The target is an AlpA family phage regulatory protein from Burkholderia.

Target sequence: MSTTTERLLRLPTVLGMVGLGKTTIYDMMKEGSFPKPRRVRNLSLWAETEVQAWIRSITLRETSTAQ

Starting antibody Fv, with VH and VL each numbered sequentially: VH: QVQLVQSGAEVKKPGSSVKVSCKASGGKFSKLIIGWVRQAPGQGLEWVGSVLALLDAVNYARKFQGRVTITADKSSNIAYMELTSLRFEDTAVYYCARVIVEPSEDPGDEGSLILDVWGQGTTVTVSS VL: QSALTQPPSASGSPGQSVTISCTGTYNDNERYLSVSWYQQHAGKVPKLMIFEDNRRASGVPDRFSGSKSGNTASLTVSGLQAEDEADYYCSSVAVSTRQIVFGGGTKLTVL

The two are predicted to dock like this:
Amino acid sequence: MSTTTERLLRLPTVLGMVGLGKTTIYDMMKEGSFPKPRRVRNLSLWAETEVQAWIRSITLRETSTAQ
Amino acid sequence: QVQLVQSGAEVKKPGSSVKVSCKASGGKFSKLIIGWVRQAPGQGLEWVGSVLALLDAVNYARKFQGRVTITADKSSNIAYMELTSLRFEDTAVYYCARVIVEPSEDPGDEGSLILDVWGQGTTVTVSS
Amino acid sequence: QSALTQPPSASGSPGQSVTISCTGTYNDNERYLSVSWYQQHAGKVPKLMIFEDNRRASGVPDRFSGSKSGNTASLTVSGLQAEDEADYYCSSVAVSTRQIVFGGGTKLTVL
């Protein structure tokens, strides 16, 4: 197991990683389908590991990419 | 408050297909993950798969890969699970549920998945 | 067949404590994430009781508690009551596939 430092991400970085808009991500968080940030000194920060896990869940699909 | 209401009981013959519906209300359907869990008589819970409606992104349990199709119709707020080539052992109650991505408190760990809202279940009986 | 192993049954007398184990939260081939617990009364739909190993879902009495140590998660029901008689399932997620997995279930009997 490699040892790496966990990165905490601000919203613009998260949006760029997933290719979705701010309103979509916040709606998904409200409905539970996207990882929520933690609050650190009044900042909303996402754990990179959680965002990458969400991306991995999406990319496990096999049958819908033909279109 | 999200609520999930499922279609009624089905009796099917071996080799046929069944399509169970799960209508969601009280939330933004396109932003939900709808999962499917089954339970054979006297047996435990078994994961079938899920769909994120927004992207039509599915994740199927390997046991069901090739026989299951999970879809979401954003215009009607209905998710579907279709299981083909039915066998006697597919007799079960099929539940839909909302999948929640939970936070992780540990640095470097990813959050898990939980099922917080469940439909009432649809009994599927495979019989000759 | 589940990678998460639960005893098939457990029992206790009213007022006592019962602990249900869920073993196999990692092995050489797979790691599982935080554990949740579901209660299912006979003929009813499952209900989420515990998530994130030890957090109670809304409306769940504080006599239900969860913990995890090493390879084993535990659900403890203290002050056992007749209505606690139900099947209990642990659940987690396989890291490699992000697939939900359930334990085989434990039938809790209140004597």

All structures and binding outcomes here are computational predictions, not experimental measurements.

## Design 1: VH 56 and 110

The mutations are D to R at VH position 56, in CDR-H2, and E to L at VH position 110, in CDR-H3. VH D56 has no stable contact, while VH E110 rests against target T49 and A53 and forms a salt bridge with target R56.

If both were made, binding would probably be severely compromised, so the starting design stays. The new arginine finds no steady partner, and the leucine keeps only target T49. Losing the salt bridge is a plausible cause, though the arginine may share the blame.

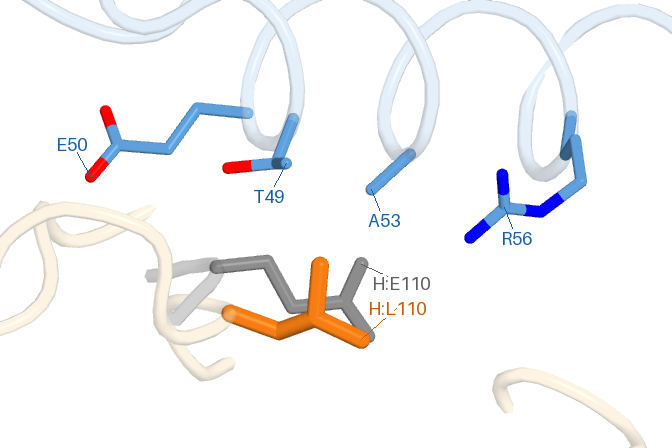
E to L at VH position 110 near target T49, E50, A53 and R56, with the old side chain gray, the new one orange and target residues blue. Here and below, any dashes link polar atoms that lie close in one sampled model; the description keeps to bonds found in a majority of the models.

## Design 2: VH 32

L becomes N at VH position 32, in CDR-H1, where the leucine packs against target E31.

The prediction places this mutation far below the starting design, and it is dropped. The model cannot place the antibody reliably, so there are no new contacts to read. A short, polar amide may be a poor substitute for a hydrophobic side chain that supports the loop.

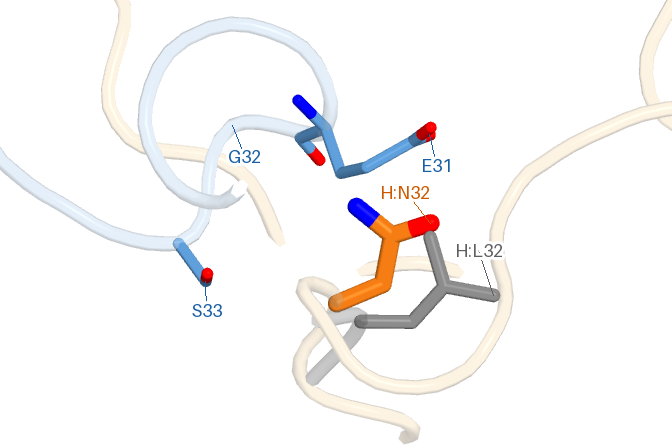
L to N at VH position 32, overlaid on the earlier design's pose, with target E31, G32 and S33.

## Design 3: VH 31 and 103

This design combines K to F at VH position 31 with P to K at VH position 103. VH K31 lies along the target helix bearing T24, D27, M28 and E31, with a salt bridge to D27 and a backbone hydrogen bond to target S33. VH P103, in CDR-H3, only grazes target E50.

With both present, predicted binding appears enhanced, and this becomes the best design so far. VH F31 keeps the packing and hydrogen bond without the salt bridge, while VH K103 brushes target K36, P37, R38 and E50. VH K28 stops packing on target D27. The ring plausibly covers the helix surface well, including target M28, but the pair shares the credit.

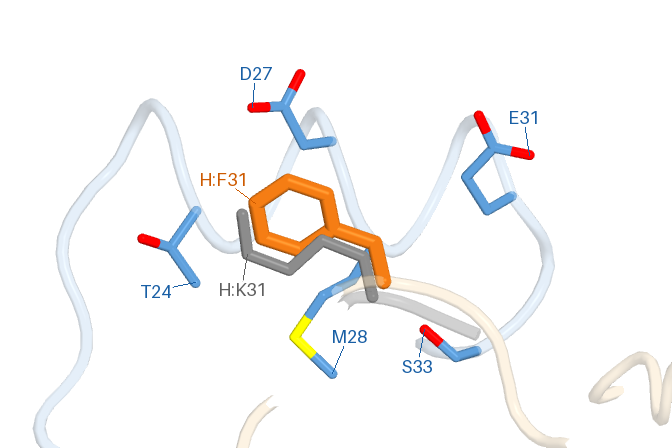
K to F at VH position 31, with target T24, D27, M28, E31 and S33.

## Design 4: VH 52 and 59

Both mutations are in CDR-H2: L to Q at VH position 52 and N to K at VH position 59. The leucine packs against target M28, and the asparagine lightly touches target S57.

The variant is predicted to lose much of its affinity and is set aside. VH Q52 contacts target I58 instead of M28, and VH K59 lies against target S57. Breaking up a hydrophobic leucine and methionine pairing could explain the loss, although the lysine may contribute.

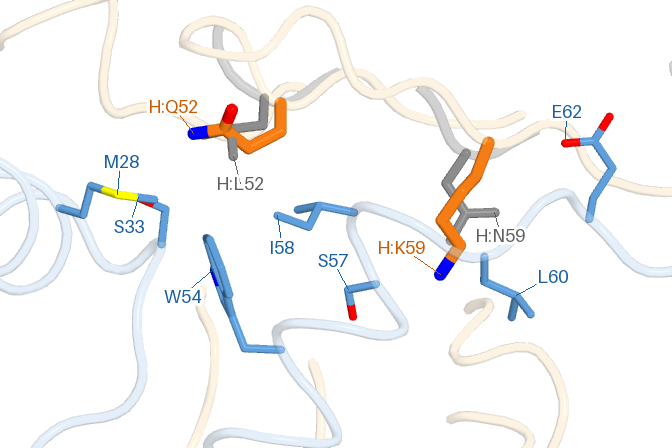
L to Q at VH position 52 and N to K at VH position 59, with target M28, S33, W54, S57, I58, L60 and E62.

## Design 5: VH 31

F changes to L at VH position 31, where the ring covers target T24, D27, M28 and E31.

Against the target, this makes for a worse predicted binder, so the phenylalanine stays. Leucine retains the other contacts, including the backbone hydrogen bond to target S33, but misses T24. Hydrophobicity alone seems insufficient here, and reach along the helix probably matters too.

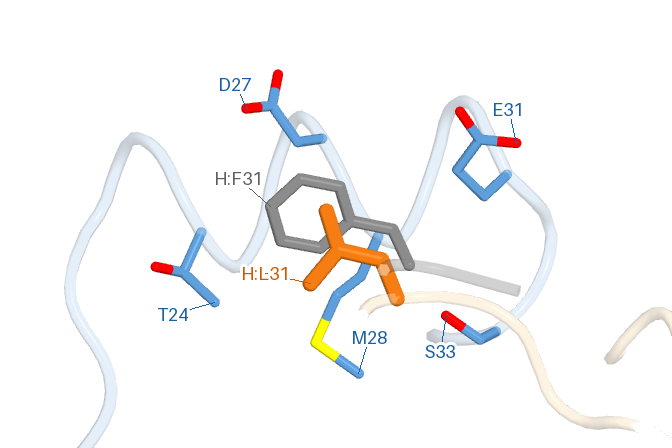
F to L at VH position 31, with target T24, D27, M28, E31 and S33.

## Design 6: VH 31 and 32

The mutations are F to Y at VH position 31 and L to G at VH position 32. The phenylalanine spans the target helix from T24 to E31, and the leucine also meets target E31.

Were both made, binding would be expected to suffer badly, and neither is kept. No trustworthy bound structure emerges. Glycine removes the hydrophobic side chain at a position already sensitive to asparagine, making it the likelier culprit, but tyrosine's added hydroxyl cannot be judged separately.

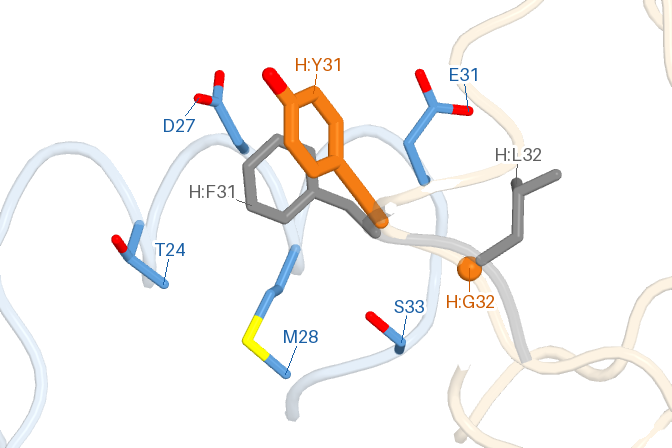
F to Y at VH position 31 and L to G at VH position 32, overlaid on the earlier design's pose, with target T24, D27, M28, E31 and S33.

## Design 7: VH 32

L becomes M at VH position 32, replacing the leucine that lies against target E31.

The model ranks this mutation above the best design so far, and it is carried forward. Methionine packs on the same residue, so the contacts do not explain the gain. Its flexible, unbranched side chain may fit more comfortably while supplying the hydrophobic bulk that asparagine and glycine lack.

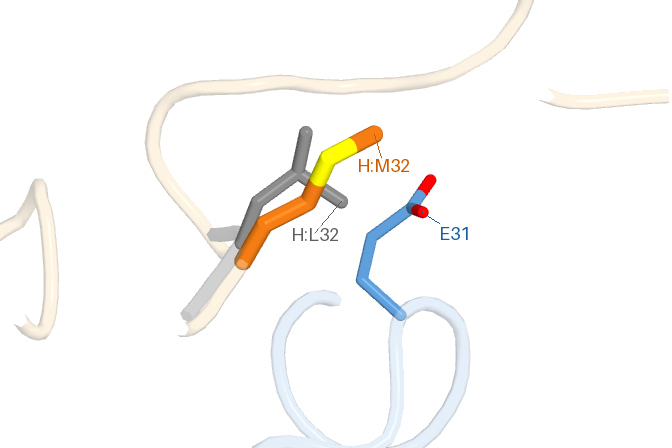
L to M at VH position 32, beside target E31.

## Design 8: VH 58

V changes to T at VH position 58, in CDR-H2. The valine packs on target E62 and S64 and makes a backbone-to-backbone hydrogen bond with E62.

With this mutation present, modelled binding appears essentially unaffected, and valine stays. The similarly shaped threonine holds no stable contact, which suggests that the valine's contacts with this target loop add little.

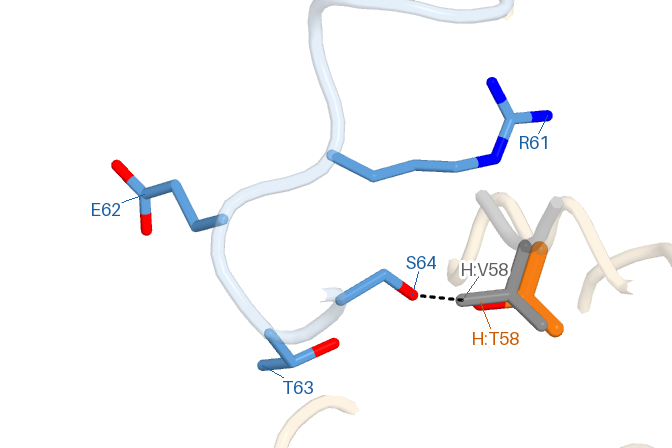
V to T at VH position 58, with target R61, E62, T63 and S64.

## Design 9: VH 99 and 104

This design pairs V to I at VH position 99 with S to K at VH position 104, both in CDR-H3. The valine skims target E31 and G32, and the serine has a backbone hydrogen bond with target E50.

The variant loses affinity in the prediction and is not kept. Isoleucine touches what valine did, while the lysine's backbone hydrogen bond goes to target R38 instead. VH K103 gains packing on target P37, and VL R98 loses target A53. A long positive side chain near R38 may unsettle the loop, though the isoleucine is not ruled out.

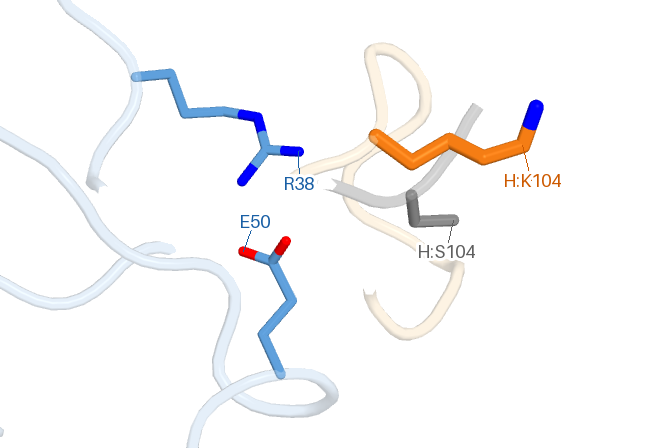
S to K at VH position 104, with target R38 and E50.

## Design 10: VL 95

V becomes L at VL position 95, in CDR-L3, where the valine makes only glancing contact with target R56.

This makes for a binder of about the same predicted strength, so valine remains. VL L95 has a backbone hydrogen bond to target R56, but valine makes that bond in the starting design too. It probably depends more on loop placement than on the side chain.

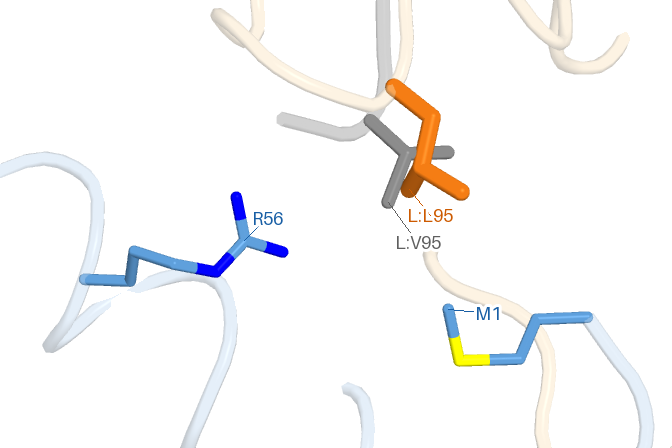
V to L at VL position 95, with target M1 and R56.

## Design 11: VH 100 and 108

The mutations are I to G at VH position 100 and G to D at VH position 108. In CDR-H3, the isoleucine packs on target G32, and the glycine passes lightly by target S2, E6 and T49.

If these were made, binding would probably be greatly weakened, and both are discarded. VH G100 hardly reaches target G32, and VH D108 brings a negative charge close to target E6. Lost packing and charge repulsion are both plausible causes.

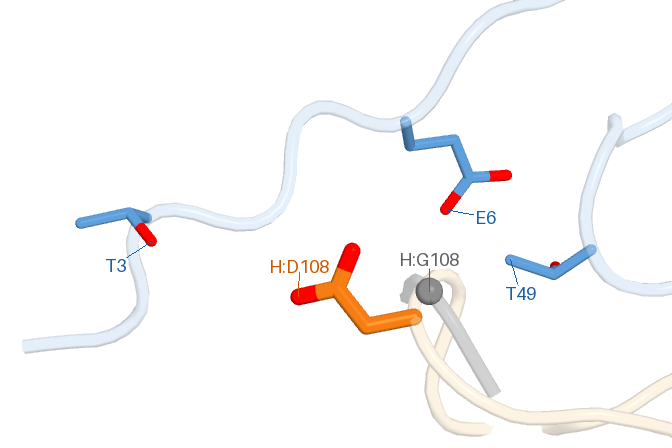
G to D at VH position 108, with target T3, E6 and T49.

## Design 12: VH 31 and 59

F changes to N at VH position 31, and N to E at VH position 59. The phenylalanine covers target T24, D27, M28 and E31, while the asparagine now packs against target R61.

The prediction puts the pair far below the best design so far, which stays. VH N31 misses target T24, as leucine did, and offers less hydrophobic surface to target M28. VH E59 makes no lasting contact, despite a charge that could pair with R61. Either change may contribute.

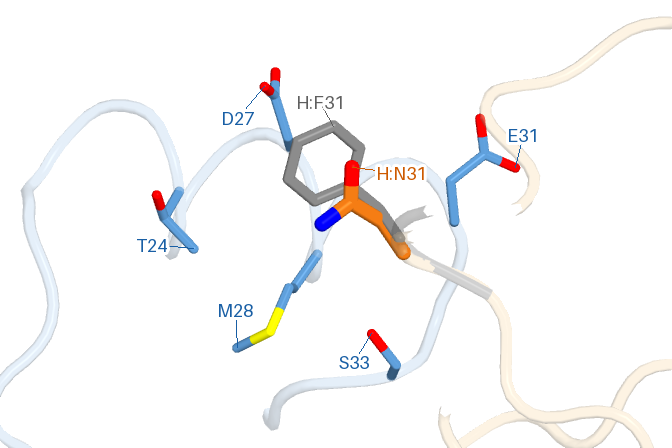
F to N at VH position 31, with target T24, D27, M28, E31 and S33.

## Design 13: VH 111

G becomes S at VH position 111, a CDR-H3 residue just within reach of target E50.

With serine present, predicted binding appears about the same, and glycine stays. VH S111 and S104 now pack on target E50, VH V101 reaches target F34, and VL V95 has a backbone hydrogen bond to target R56. There seems to be room for a small side chain, but extra contacts need not mean a better design.

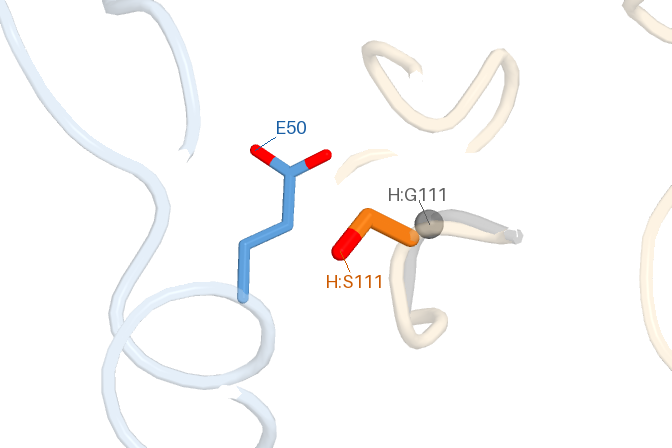
G to S at VH position 111, beside target E50.

## Design 14: VL 31 and 96

This design has R to M at VL position 31, in CDR-L1, and S to T at VL position 96, in CDR-L3. The arginine has no steady partner, and the serine grazes target L60.

The variant is predicted to lose affinity and is dropped. VL M31 brushes target M1, VL T96 brushes target R56, and VL V95 gains a backbone hydrogen bond to R56. These marginal contacts do not account for the loss.

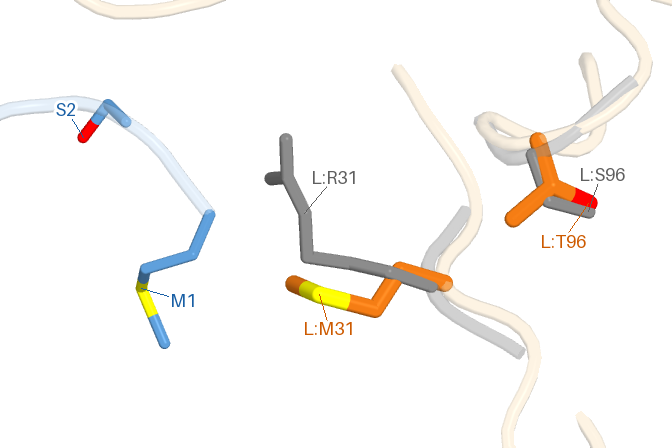
S to T at VL position 96 and R to M at VL position 31, with target M1 and S2.

## Design 15: VH 50 and 58

The mutations are S to D at VH position 50 and V to T at VH position 58, both in CDR-H2. The serine hydrogen bonds to target R61. The valine packs on target E62 and S64 and bonds to the E62 backbone.

Together they make for a better predicted binder, which becomes the best design so far. VH D50 forms a salt bridge with target R61, and VH T58 keeps the backbone pairing with E62 while also hydrogen bonding to that backbone through its side chain. VH A57 and VL V95 gain backbone hydrogen bonds to target R61 and R56, respectively, and VL R98 loses target A53.

Since threonine alone changed little in design 8, the aspartate is the likely driver. Its salt bridge may steady the target loop enough for threonine to engage.

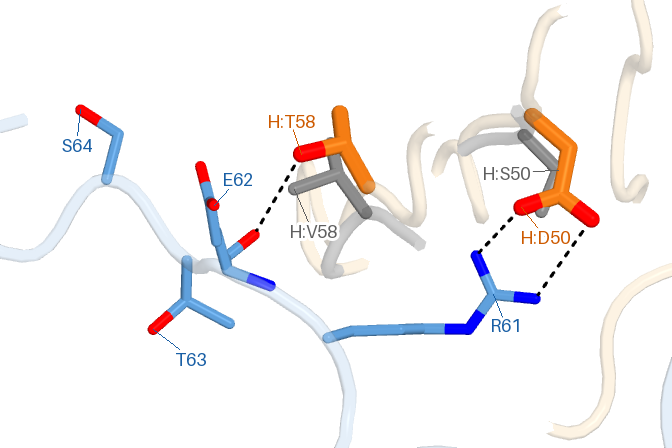
V to T at VH position 58 and S to D at VH position 50, with target R61, E62, T63 and S64.

## Design 16: VH 54 and VL 98

L changes to F at VH position 54, in CDR-H2, and R to W at VL position 98, in CDR-L3. The leucine skims target T24 and M28, and the arginine rests on target S57 and L60.

If both were made, binding would probably be much the same, so neither is adopted. VH F54 packs on target L20, T24 and M28, and VL W98 on target A53 and S57. VH V101 and K103 add packing on target F34 and R38, respectively. The rings seem to be accommodated, though a gain from one could mask a loss from the other.

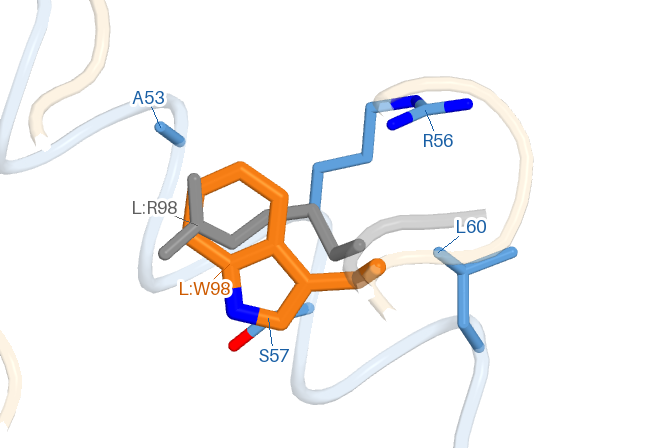
R to W at VL position 98, with target A53, R56, S57 and L60.

## Design 17: VH 56 and 101

The mutations are D to R at VH position 56 and V to G at VH position 101. The aspartate now lightly touches target E62, T63 and S64. The valine, in CDR-H3, packs on target S33 and P35 and makes a backbone-to-backbone hydrogen bond with target G32.

The model places this pair below the best design so far, and it is not kept. Arginine only brushes the same residues and target Q67. Glycine preserves the hydrogen bond but loses the packing, a likely cost, although the arginine is never tested alone.

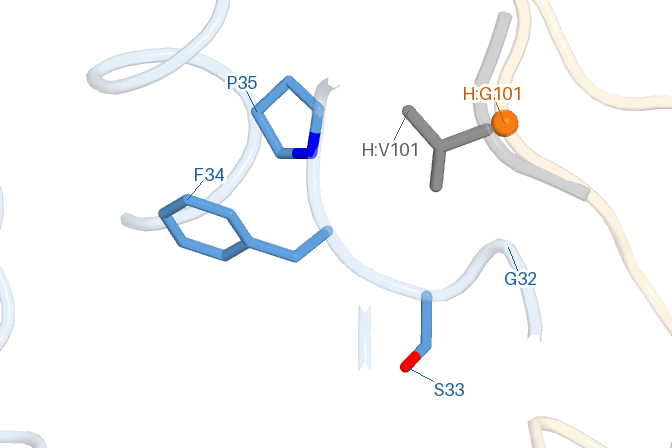
V to G at VH position 101, with target G32, S33, F34 and P35.

## The best design overall

Design 15 is the best, ranking far above the start with a confidently predicted interface. Its mutations are all in VH: K to F at position 31, L to M at 32, S to D at 50, V to T at 58 and P to K at 103.

Final sequence: VH: QVQLVQSGAEVKKPGSSVKVSCKASGGKFSFMIIGWVRQAPGQGLEWVGDVLALLDATNYARKFQGRVTITADKSSNIAYMELTSLRFEDTAVYYCARVIVEKSEDPGDEGSLILDVWGQGTTVTVSS VL: QSALTQPPSASGSPGQSVTISCTGTYNDNERYLSVSWYQQHAGKVPKLMIFEDNRRASGVPDRFSGSKSGNTASLTVSGLQAEDEADYYCSSVAVSTRQIVFGGGTKLTVL

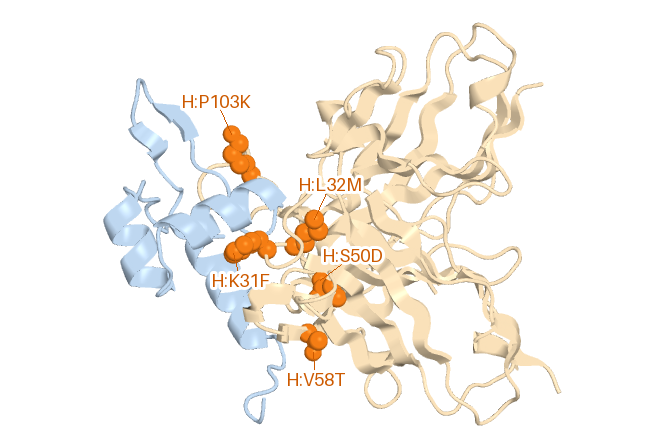
The whole final complex, with the target pale blue, the binder pale orange and side chains that differ from the start shown as orange spheres.

## What the target wants

The predictions favor hydrophobic cover for the target helix from T24 to E31. The clearest preferences are phenylalanine over leucine at VH 31 and methionine over leucine at VH 32. Paired mutations also support keeping VH L52 against target M28, and VH I100 and V101 against the target loop from G32 to P35.

Around this packing, the favored design pairs opposite charges: VH D50 with target R61, VH K28 with target D27, and VH R98 with target E31. Backbone hydrogen bonds from VH T58 to target E62 and from VL V95 and S96 to target R56 extend the interface. VH E110 looks worth keeping, although its salt bridge is absent from the final model.

The predictions argue against small or polar replacements at the hydrophobic positions and, less certainly, against an acid at VH 108 near target E6 or a lysine at VH 104 near target R38. Added bulk at VL 95 or VH 111 brings no predicted benefit.